Fitting a nanobody to a bacterial methyltransferase

The site on this bacterial S-adenosyl-L-methionine-dependent methyltransferase mixes oily, polar and charged side chains across helices and loops. A binder must cover the oily ones while compensating any polar group it cuts off from water. All structures and binding outcomes here come from computation, and none has been measured.

Target: MNKQNQNIQAIGGHILDLYLLASFKFKNPHSYTKFRQIKSLKKRTNASVFVETGTYLGVTTKRCAPIFNQVYTIELDKELAELAKSFLSNNKNVEVLQGDALKVLPQLLKREEINDALVFLDGHFSGGITACGEIPEPGIEEIKILAQHKHKIRCIVVDDFRSFGTESSFPTKFELLKAAEEYFHDYEITVHLDQLIIVK

Starting nanobody: DVQLVESGGGVVQPGGSLRLSCVASGYTVNDNVNGWYRQAPGKEREKVAHIFFGDVTDYADSAKGRFTISRDESKNTVYLQMNSLRPEDTAAYYCRAFVISRGRFYWGQGTLVTVSS

A model of the two together, with the target as the first chain:
Amino acid sequence: MNKQNQNIQAIGGHILDLYLLASFKFKNPHSYTKFRQIKSLKKRTNASVFVETGTYLGVTTKRCAPIFNQVYTIELDKELAELAKSFLSNNKNVEVLQGDALKVLPQLLKREEINDALVFLDGHFSGGITACGEIPEPGIEEIKILAQHKHKIRCIVVDDFRSFGTESSFPTKFELLKAAEEYFHDYEITVHLDQLIIVK
Amino acid sequence: DVQLVESGGGVVQPGGSLRLSCVASGYTVNDNVNGWYRQAPGKEREKVAHIFFGDVTDYADSAKGRFTISRDESKNTVYLQMNSLRPEDTAAYYCRAFVISRGRFYWGQGTLVTVSS
Repeated sequence: MNKQNQNIQAIGGHILDLYLLASFKFKNPHSYTKFRQIKSLKKRTNASVFVETGTYLGVTTKRCAPIFNQVYTIELDKELAELAKSFLSNNKNVEVLQGDALKVLPQLLKREEINDALVFLDGHFSGGITACGEIPEPGIEEIKILAQHKHKIRCIVVDDFRSFGTESSFPTKFELLKAAEEYFHDYEITVHLDQLIIVK
Repeated sequence: DVQLVESGGGVVQPGGSLRLSCVASGYTVNDNVNGWYRQAPGKEREKVAHIFFGDVTDYADSAKGRFTISRDESKNTVYLQMNSLRPEDTAAYYCRAFVISRGRFYWGQGTLVTVSS
């Protein structure tokens, strides 16, 4: 395939992704809001790698694919992971990893090519088919894992901050903020639009 | 509630064509994920095609270039156009949906396709 054909295919893929963003906006306003925030944080932090826990259908993943050099997304549910792989099959810079984020993240972050990462944490149980590992809200445990690899991480986003403290099996907002301060006190820690945001 | 009803299966000669239909109720086909799967005798069920938001499509290697998934919102129906059929395409074909508002997968009952002379 010559250079011109490769450019045409790349442009076609971006146009399709933009169409998907527009057509899906009203049905999934939370997903579009997530993308706008990720895009803003990417620009602020100059992150080049996107790491996501909780692929779900892969809409956020697909929206992020054109703006990051590499994208890694983790989904516990086998059927959702397979569906997402299918949805993302034309996004060649995307890797869908099936498994428990608490087991997958440590192995992923050992890879030498992963640097300058924006990490988006959204793998908690939400009802329906969304899978739940042994820890229903693993945000604190994920922060501890990320702390082992701080030199690779430019930004951490913990989504759905309002859900913390709403269930007995979930950590409280205070417990989450305390963990963020304990492990990332040298980063800027803020809460914005229902997210805990940790920027280097 | 959510129902998927397939039709259009049958017996066809090699090289022939069939169009499968999946009429959906309880959700809007254009606002959700739809797909076709098949299961040949003695084999596991496998993906044939998906249609996602914005009409993003994906096909199994065995179907590329011969099969086309599409949908018609006005009839709330998902189609699989199967051309250049081969004996190895003989299988039960199932419509599948992931309905976002329900957070669940739903299956149809299946329609038989037999490709033989």

Numbering runs sequentially along each chain, without an antibody scheme. Replacements are always in the nanobody, and each variant is compared with the parent sequence, the best design so far.

What does D31N/F53R do in CDR1 and CDR2?

Prediction: It greatly destabilizes the complex, and no reliable pose emerges. In the parent, Asp31 forms a salt bridge with target Lys27, and Phe53 rests on target Leu57, Val59 and Phe87. Either neutralizing the acid or putting charge on that oily patch could be responsible.

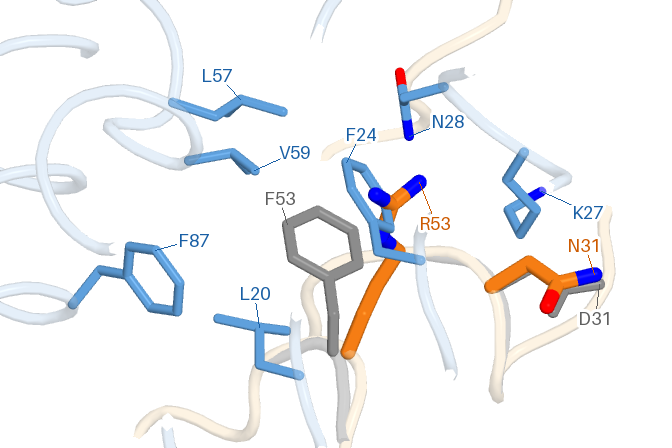
D31N/F53R on the parent's pose near target Lys27, Leu57, Val59 and Phe87, with old side chains gray, new ones orange and target residues blue. Only one of the repeated predictions is pictured each time, with dashes for its possible hydrogen bonds; only those that persist from model to model count as bonds in the text.

How does V33I/F52L/I100P, spanning all three CDRs, fare?

Prediction: A much weaker binder is expected, with no dependable placement. The parent's Val33 touches target Leu83, Phe52 covers target Leu83, Ser86 and Phe87, and Ile100 meets target Leu57. The new residues remain nonpolar, so shape or proline's backbone restriction may matter.

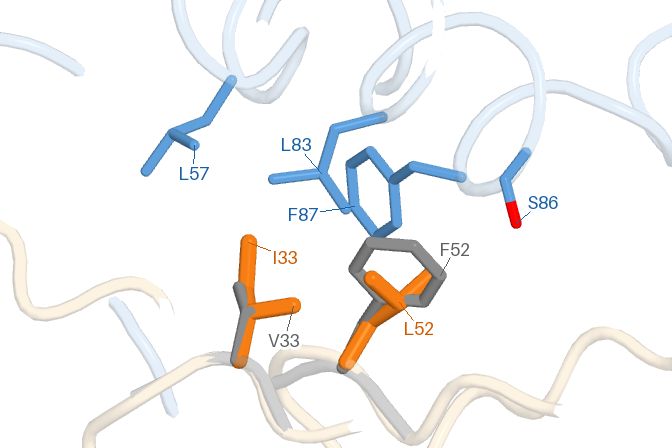
V33I and F52L on the parent's pose, beside target Leu57, Leu83 and Phe87.

What follows from F52M/G54F/I100F?

Prediction: The set is severely damaging and leaves the pose uncertain. Flexible methionine replaces the flat ring at 52, while rings replace Ile100 and Gly54, which had no steady contact. Lost packing and crowding are both plausible.

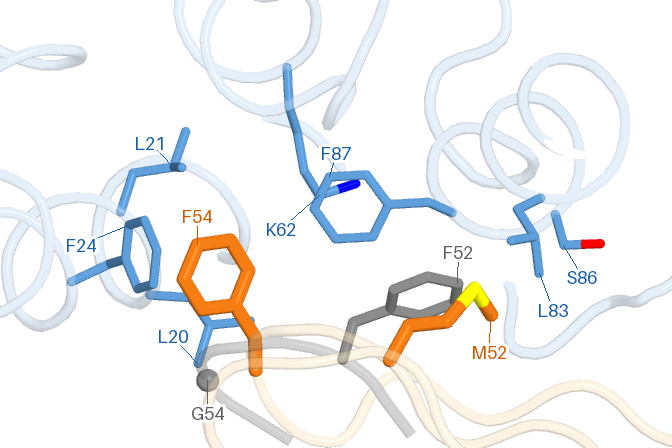
F52M and G54F near target Phe24, Leu83 and Phe87.

How does CDR2 respond to F52L/F53Y/G54P?

Prediction: The complex is strongly destabilized and cannot be placed reliably. Both nanobody residues touching target Phe87 from 52 and 53 change, and proline may distort the loop beside them.

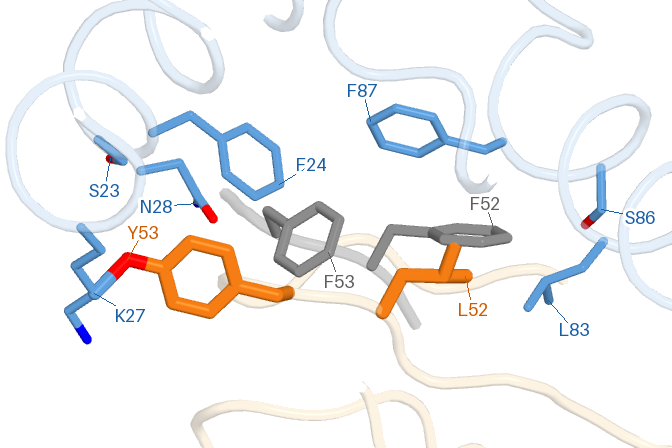
F52L and F53Y near target Phe24, Leu83 and Phe87.

What does G103A/F105R do in CDR3?

Prediction: Binding is expected to be far weaker, again without a trustworthy pose. Gly103 has no steady contact, but Phe105 lies against target Glu79, Leu80 and Leu83. Arginine might suit the glutamate yet cover the leucines poorly.

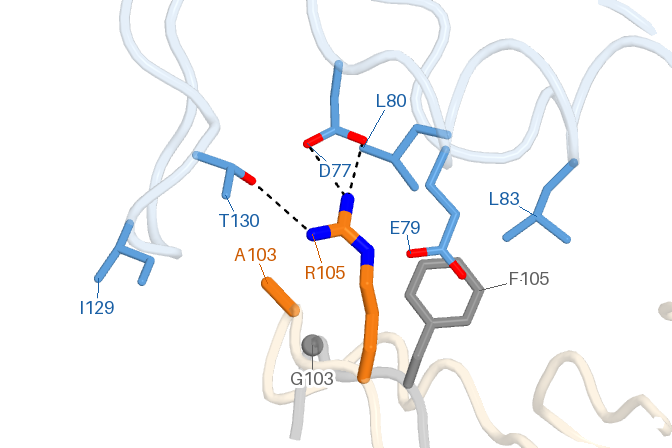
G103A/F105R near target Glu79, Leu80 and Leu83.

What is the effect of F53L/G103D?

Prediction: The pair greatly stabilizes the complex and becomes the parent. Asp103 hydrogen-bonds to target Tyr56 and Thr130, which glycine did not. Leu53 exchanges the ring's contacts for target Phe24. Nanobody His50 gains packing on target Ser86, while Asp31 loses packing on target Lys27. The new hydrogen bonds are a plausible cause, though neither replacement is tested alone.

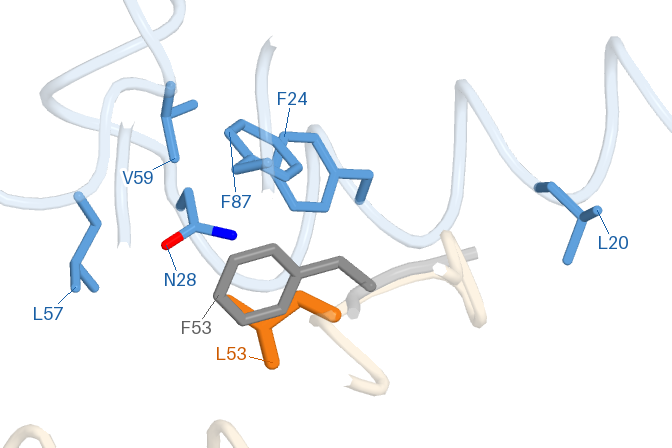
F53L among target Phe24, Leu57, Val59 and Phe87.

How does F52L/F105K fare?

Prediction: It is highly damaging, and the nanobody shifts. Lys105 forms salt bridges with target Asp77 and Glu79 and still touches target Leu80, but both replaced positions leave target Leu83. Leu52 keeps only target Ser86. The new charge pairs apparently cannot repay the lost aromatic packing.

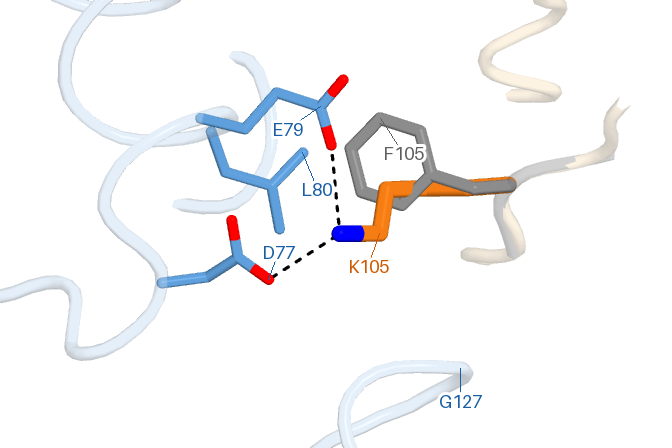
F105K near target Asp77, Glu79 and Leu80, with the parent laid onto the variant's pose.

What about V33T/F52I?

Prediction: A far weaker binder is expected. Polar Thr33 only grazes target Leu83, and Ile52 leaves it while keeping target Ser86 and Phe87. Nanobody Asp58 also loses its hydrogen bond to target Ser89. Poorer coverage of Leu83 is a likely cost.

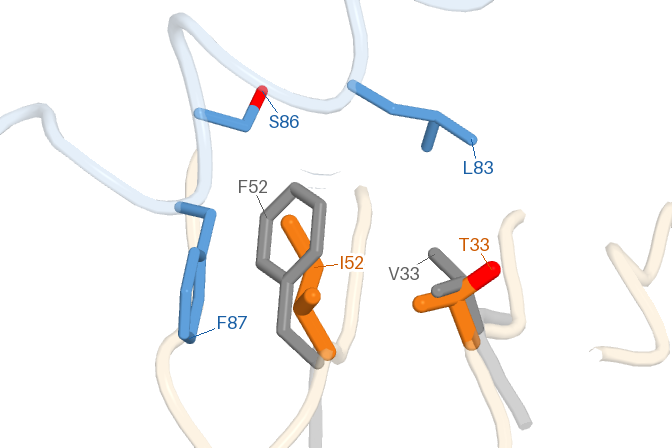
V33T/F52I beside target Leu83, Ser86 and Phe87.

What happens with N30D/F98E/I100P?

Prediction: The complex is heavily destabilized, with no credible pose. Asn30 has no steady contact, whereas Phe98 nestles among target Tyr56, Leu57, Leu80 and Leu83. Burying a carboxylate there is probably costly, although the other replacements may contribute.

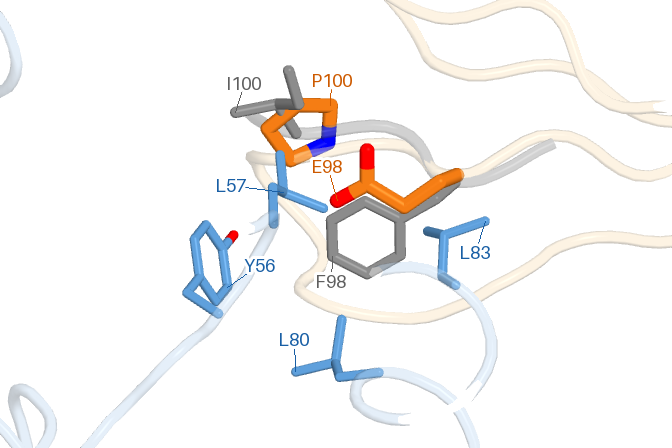
F98E and I100P on the parent's pose, near target Tyr56, Leu57, Leu80 and Leu83.

What does G54L do in CDR2?

Prediction: It is damaging. Gly54 just brushes target Leu20, while leucine reaches target Leu21 and Phe24. However, nanobody His50 and Asp58 lose hydrogen bonds to target Ser86 and Ser89, respectively. The added packing may come at the expense of the loop's fit.

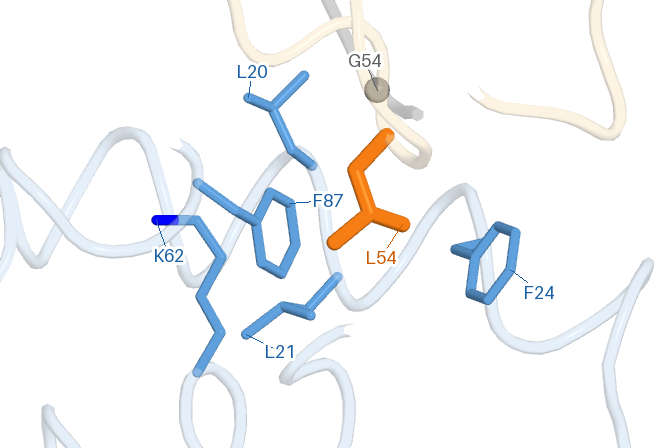
G54L near target Leu20, Leu21 and Phe24.

How does H50E fare in the same loop?

Prediction: It markedly destabilizes the complex. Glu50 keeps target Leu83 but loses histidine's packing and hydrogen bond with target Ser86. Nanobody Lys47 picks up that serine, yet Arg96 loses its salt bridge to target Glu79. An acid seems a poor substitute for the ring.

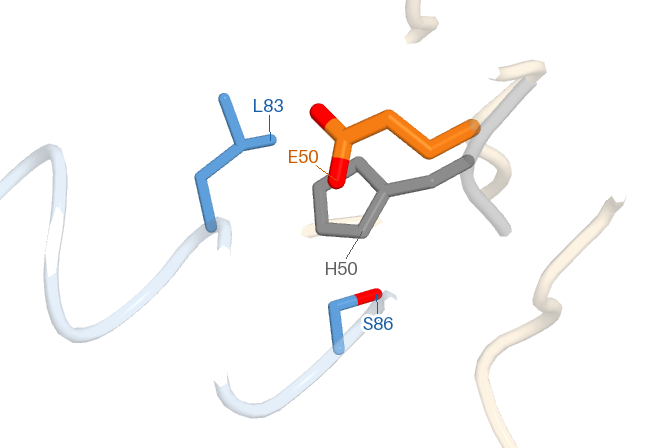
H50E beside target Leu83 and Ser86.

What comes of L53F/V56T/F98Y?

Prediction: The set is tolerated with no clear gain, so the parent stays. Phe53 moves from leucine's partner, target Phe24, to target Leu57 and Val59. Thr56 keeps valine's contact with target Phe87. Tyr98 adds target Ile129 and a hydrogen bond to target Tyr56, but nanobody Asp103 loses its bond to that tyrosine.

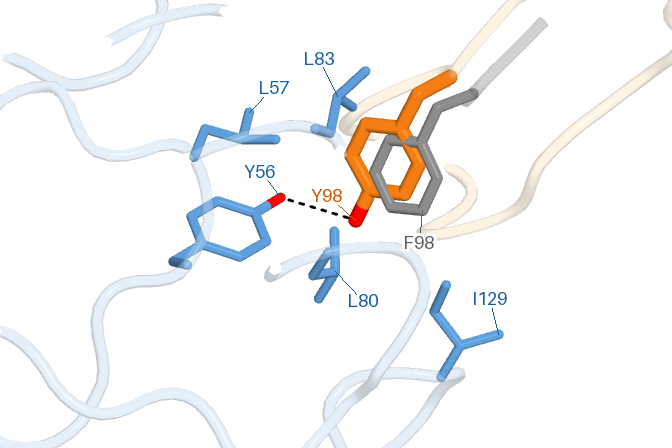
F98Y among target Tyr56, Leu57, Leu80, Leu83 and Ile129.

What does F98Y do alone?

Prediction: It is tolerated, changes little and is not adopted. The ring keeps its packing, and the hydroxyl again bonds to target Tyr56 as nanobody Asp103 lets go. One hydrogen bond appears simply to replace another.

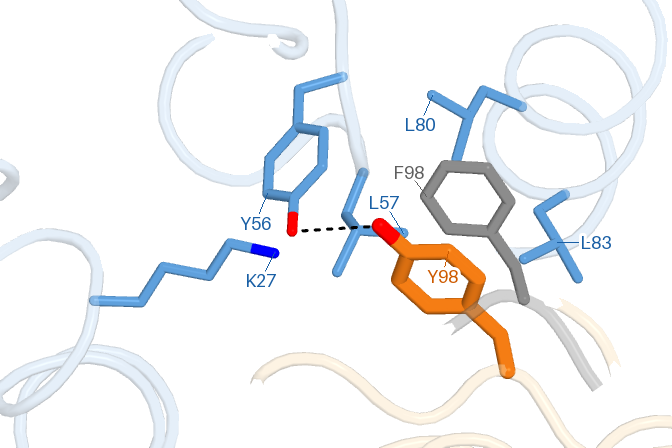
F98Y beside target Tyr56, Leu57, Leu80 and Leu83.

What is the effect of H50T?

Prediction: The variant is expected to be a much weaker binder. Threonine scarcely reaches target Leu83 and loses target Ser86. Together with H50E, this suggests that histidine's combination of a ring and hydrogen bonding suits the position.

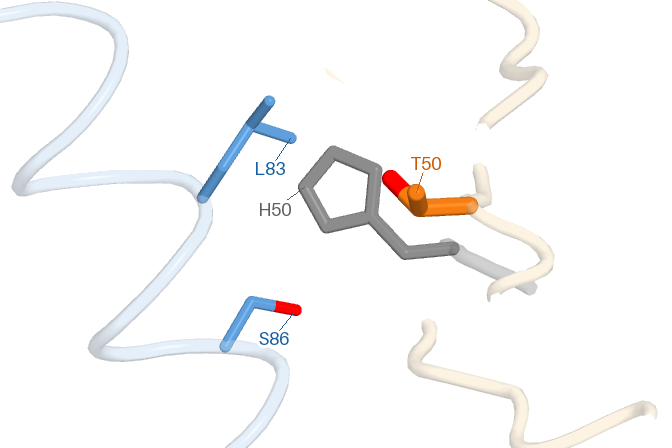
H50T beside target Leu83 and Ser86.

How does G54D/V56T/R104S fare?

Prediction: It is advantageous and becomes the parent. Asp54 forms a salt bridge with target Lys62 and touches target Phe87. Thr56 also hydrogen-bonds to that lysine while keeping Phe87. Position 104 has no steady contact before or after. Pairing with Lys62 plausibly explains the gain, but individual contributions are unresolved.

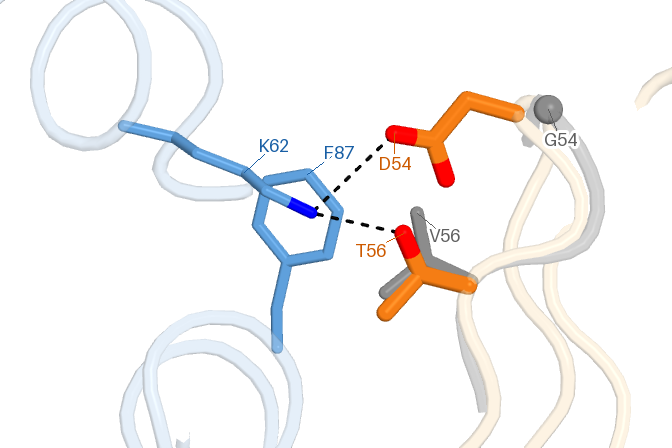
G54D and V56T beside target Lys62 and Phe87.

What does L53F do in this background?

Prediction: It stabilizes the complex and is carried forward. Leu53 has no steady contact in this parent, whereas the ring reaches target Val59 and Phe87, probably burying more oily surface. The same replacement brought no net gain within L53F/V56T/F98Y, so context may matter.

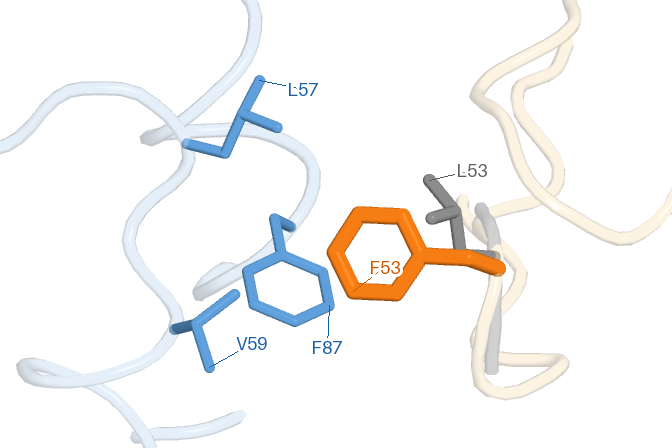
L53F near target Leu57, Val59 and Phe87.

What follows from F98N in CDR3?

Prediction: It is severely damaging and shifts the pose. Asparagine keeps target Leu57 and Leu83 but loses Tyr56 and Leu80. Since tyrosine is tolerated here, a large aromatic side chain seems to be what matters.

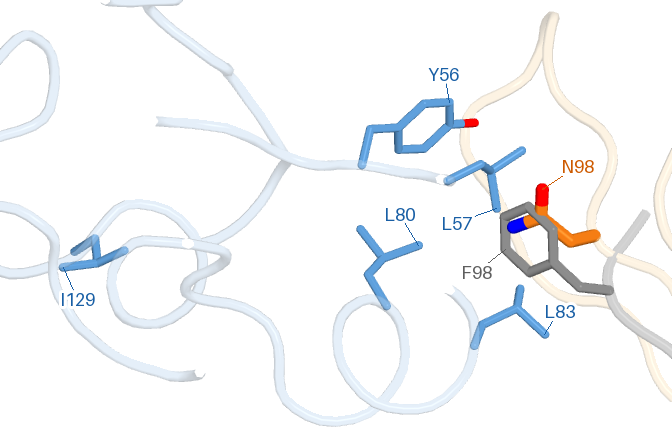
F98N among target Tyr56, Leu57, Leu80 and Leu83.

The best design overall carries G54D/V56T/G103D/R104S, with the original Phe53 restored. It has a confidently modelled interface and is expected to be a much stronger binder than the starting nanobody.

Final nanobody: DVQLVESGGGVVQPGGSLRLSCVASGYTVNDNVNGWYRQAPGKEREKVAHIFFDDTTDYADSAKGRFTISRDESKNTVYLQMNSLRPEDTAAYYCRAFVISRDSFYWGQGTLVTVSS

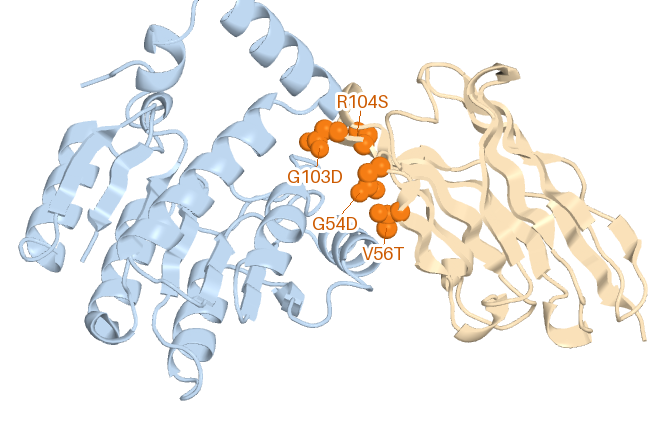
The final complex, with the target pale blue, the nanobody pale orange and side chains differing from the start as orange spheres.

The predictions favor an aromatic core over target Leu57, Leu80, Leu83 and Phe87. On the nanobody, that means phenylalanine or tyrosine at 98 and, on evidence from combined replacements, phenylalanine at 52 and 105. Phe53 helps in the final background, and Val33 and Ile100 supply smaller nonpolar contacts.

Around this core, the predictions favor matched polar partners: nanobody His50 for target Ser86, Asp54 and Thr56 for target Lys62, and Asp103 for target Tyr56. Nanobody Asp31, Asp58 and Arg96 retain their pairings with target Lys27, Ser86/Ser89 and Glu79, respectively. The models argue against trading core rings for charged or smaller side chains, replacing His50 with glutamate or threonine, and adding leucine at 54, where extra packing coincides with lost hydrogen bonds.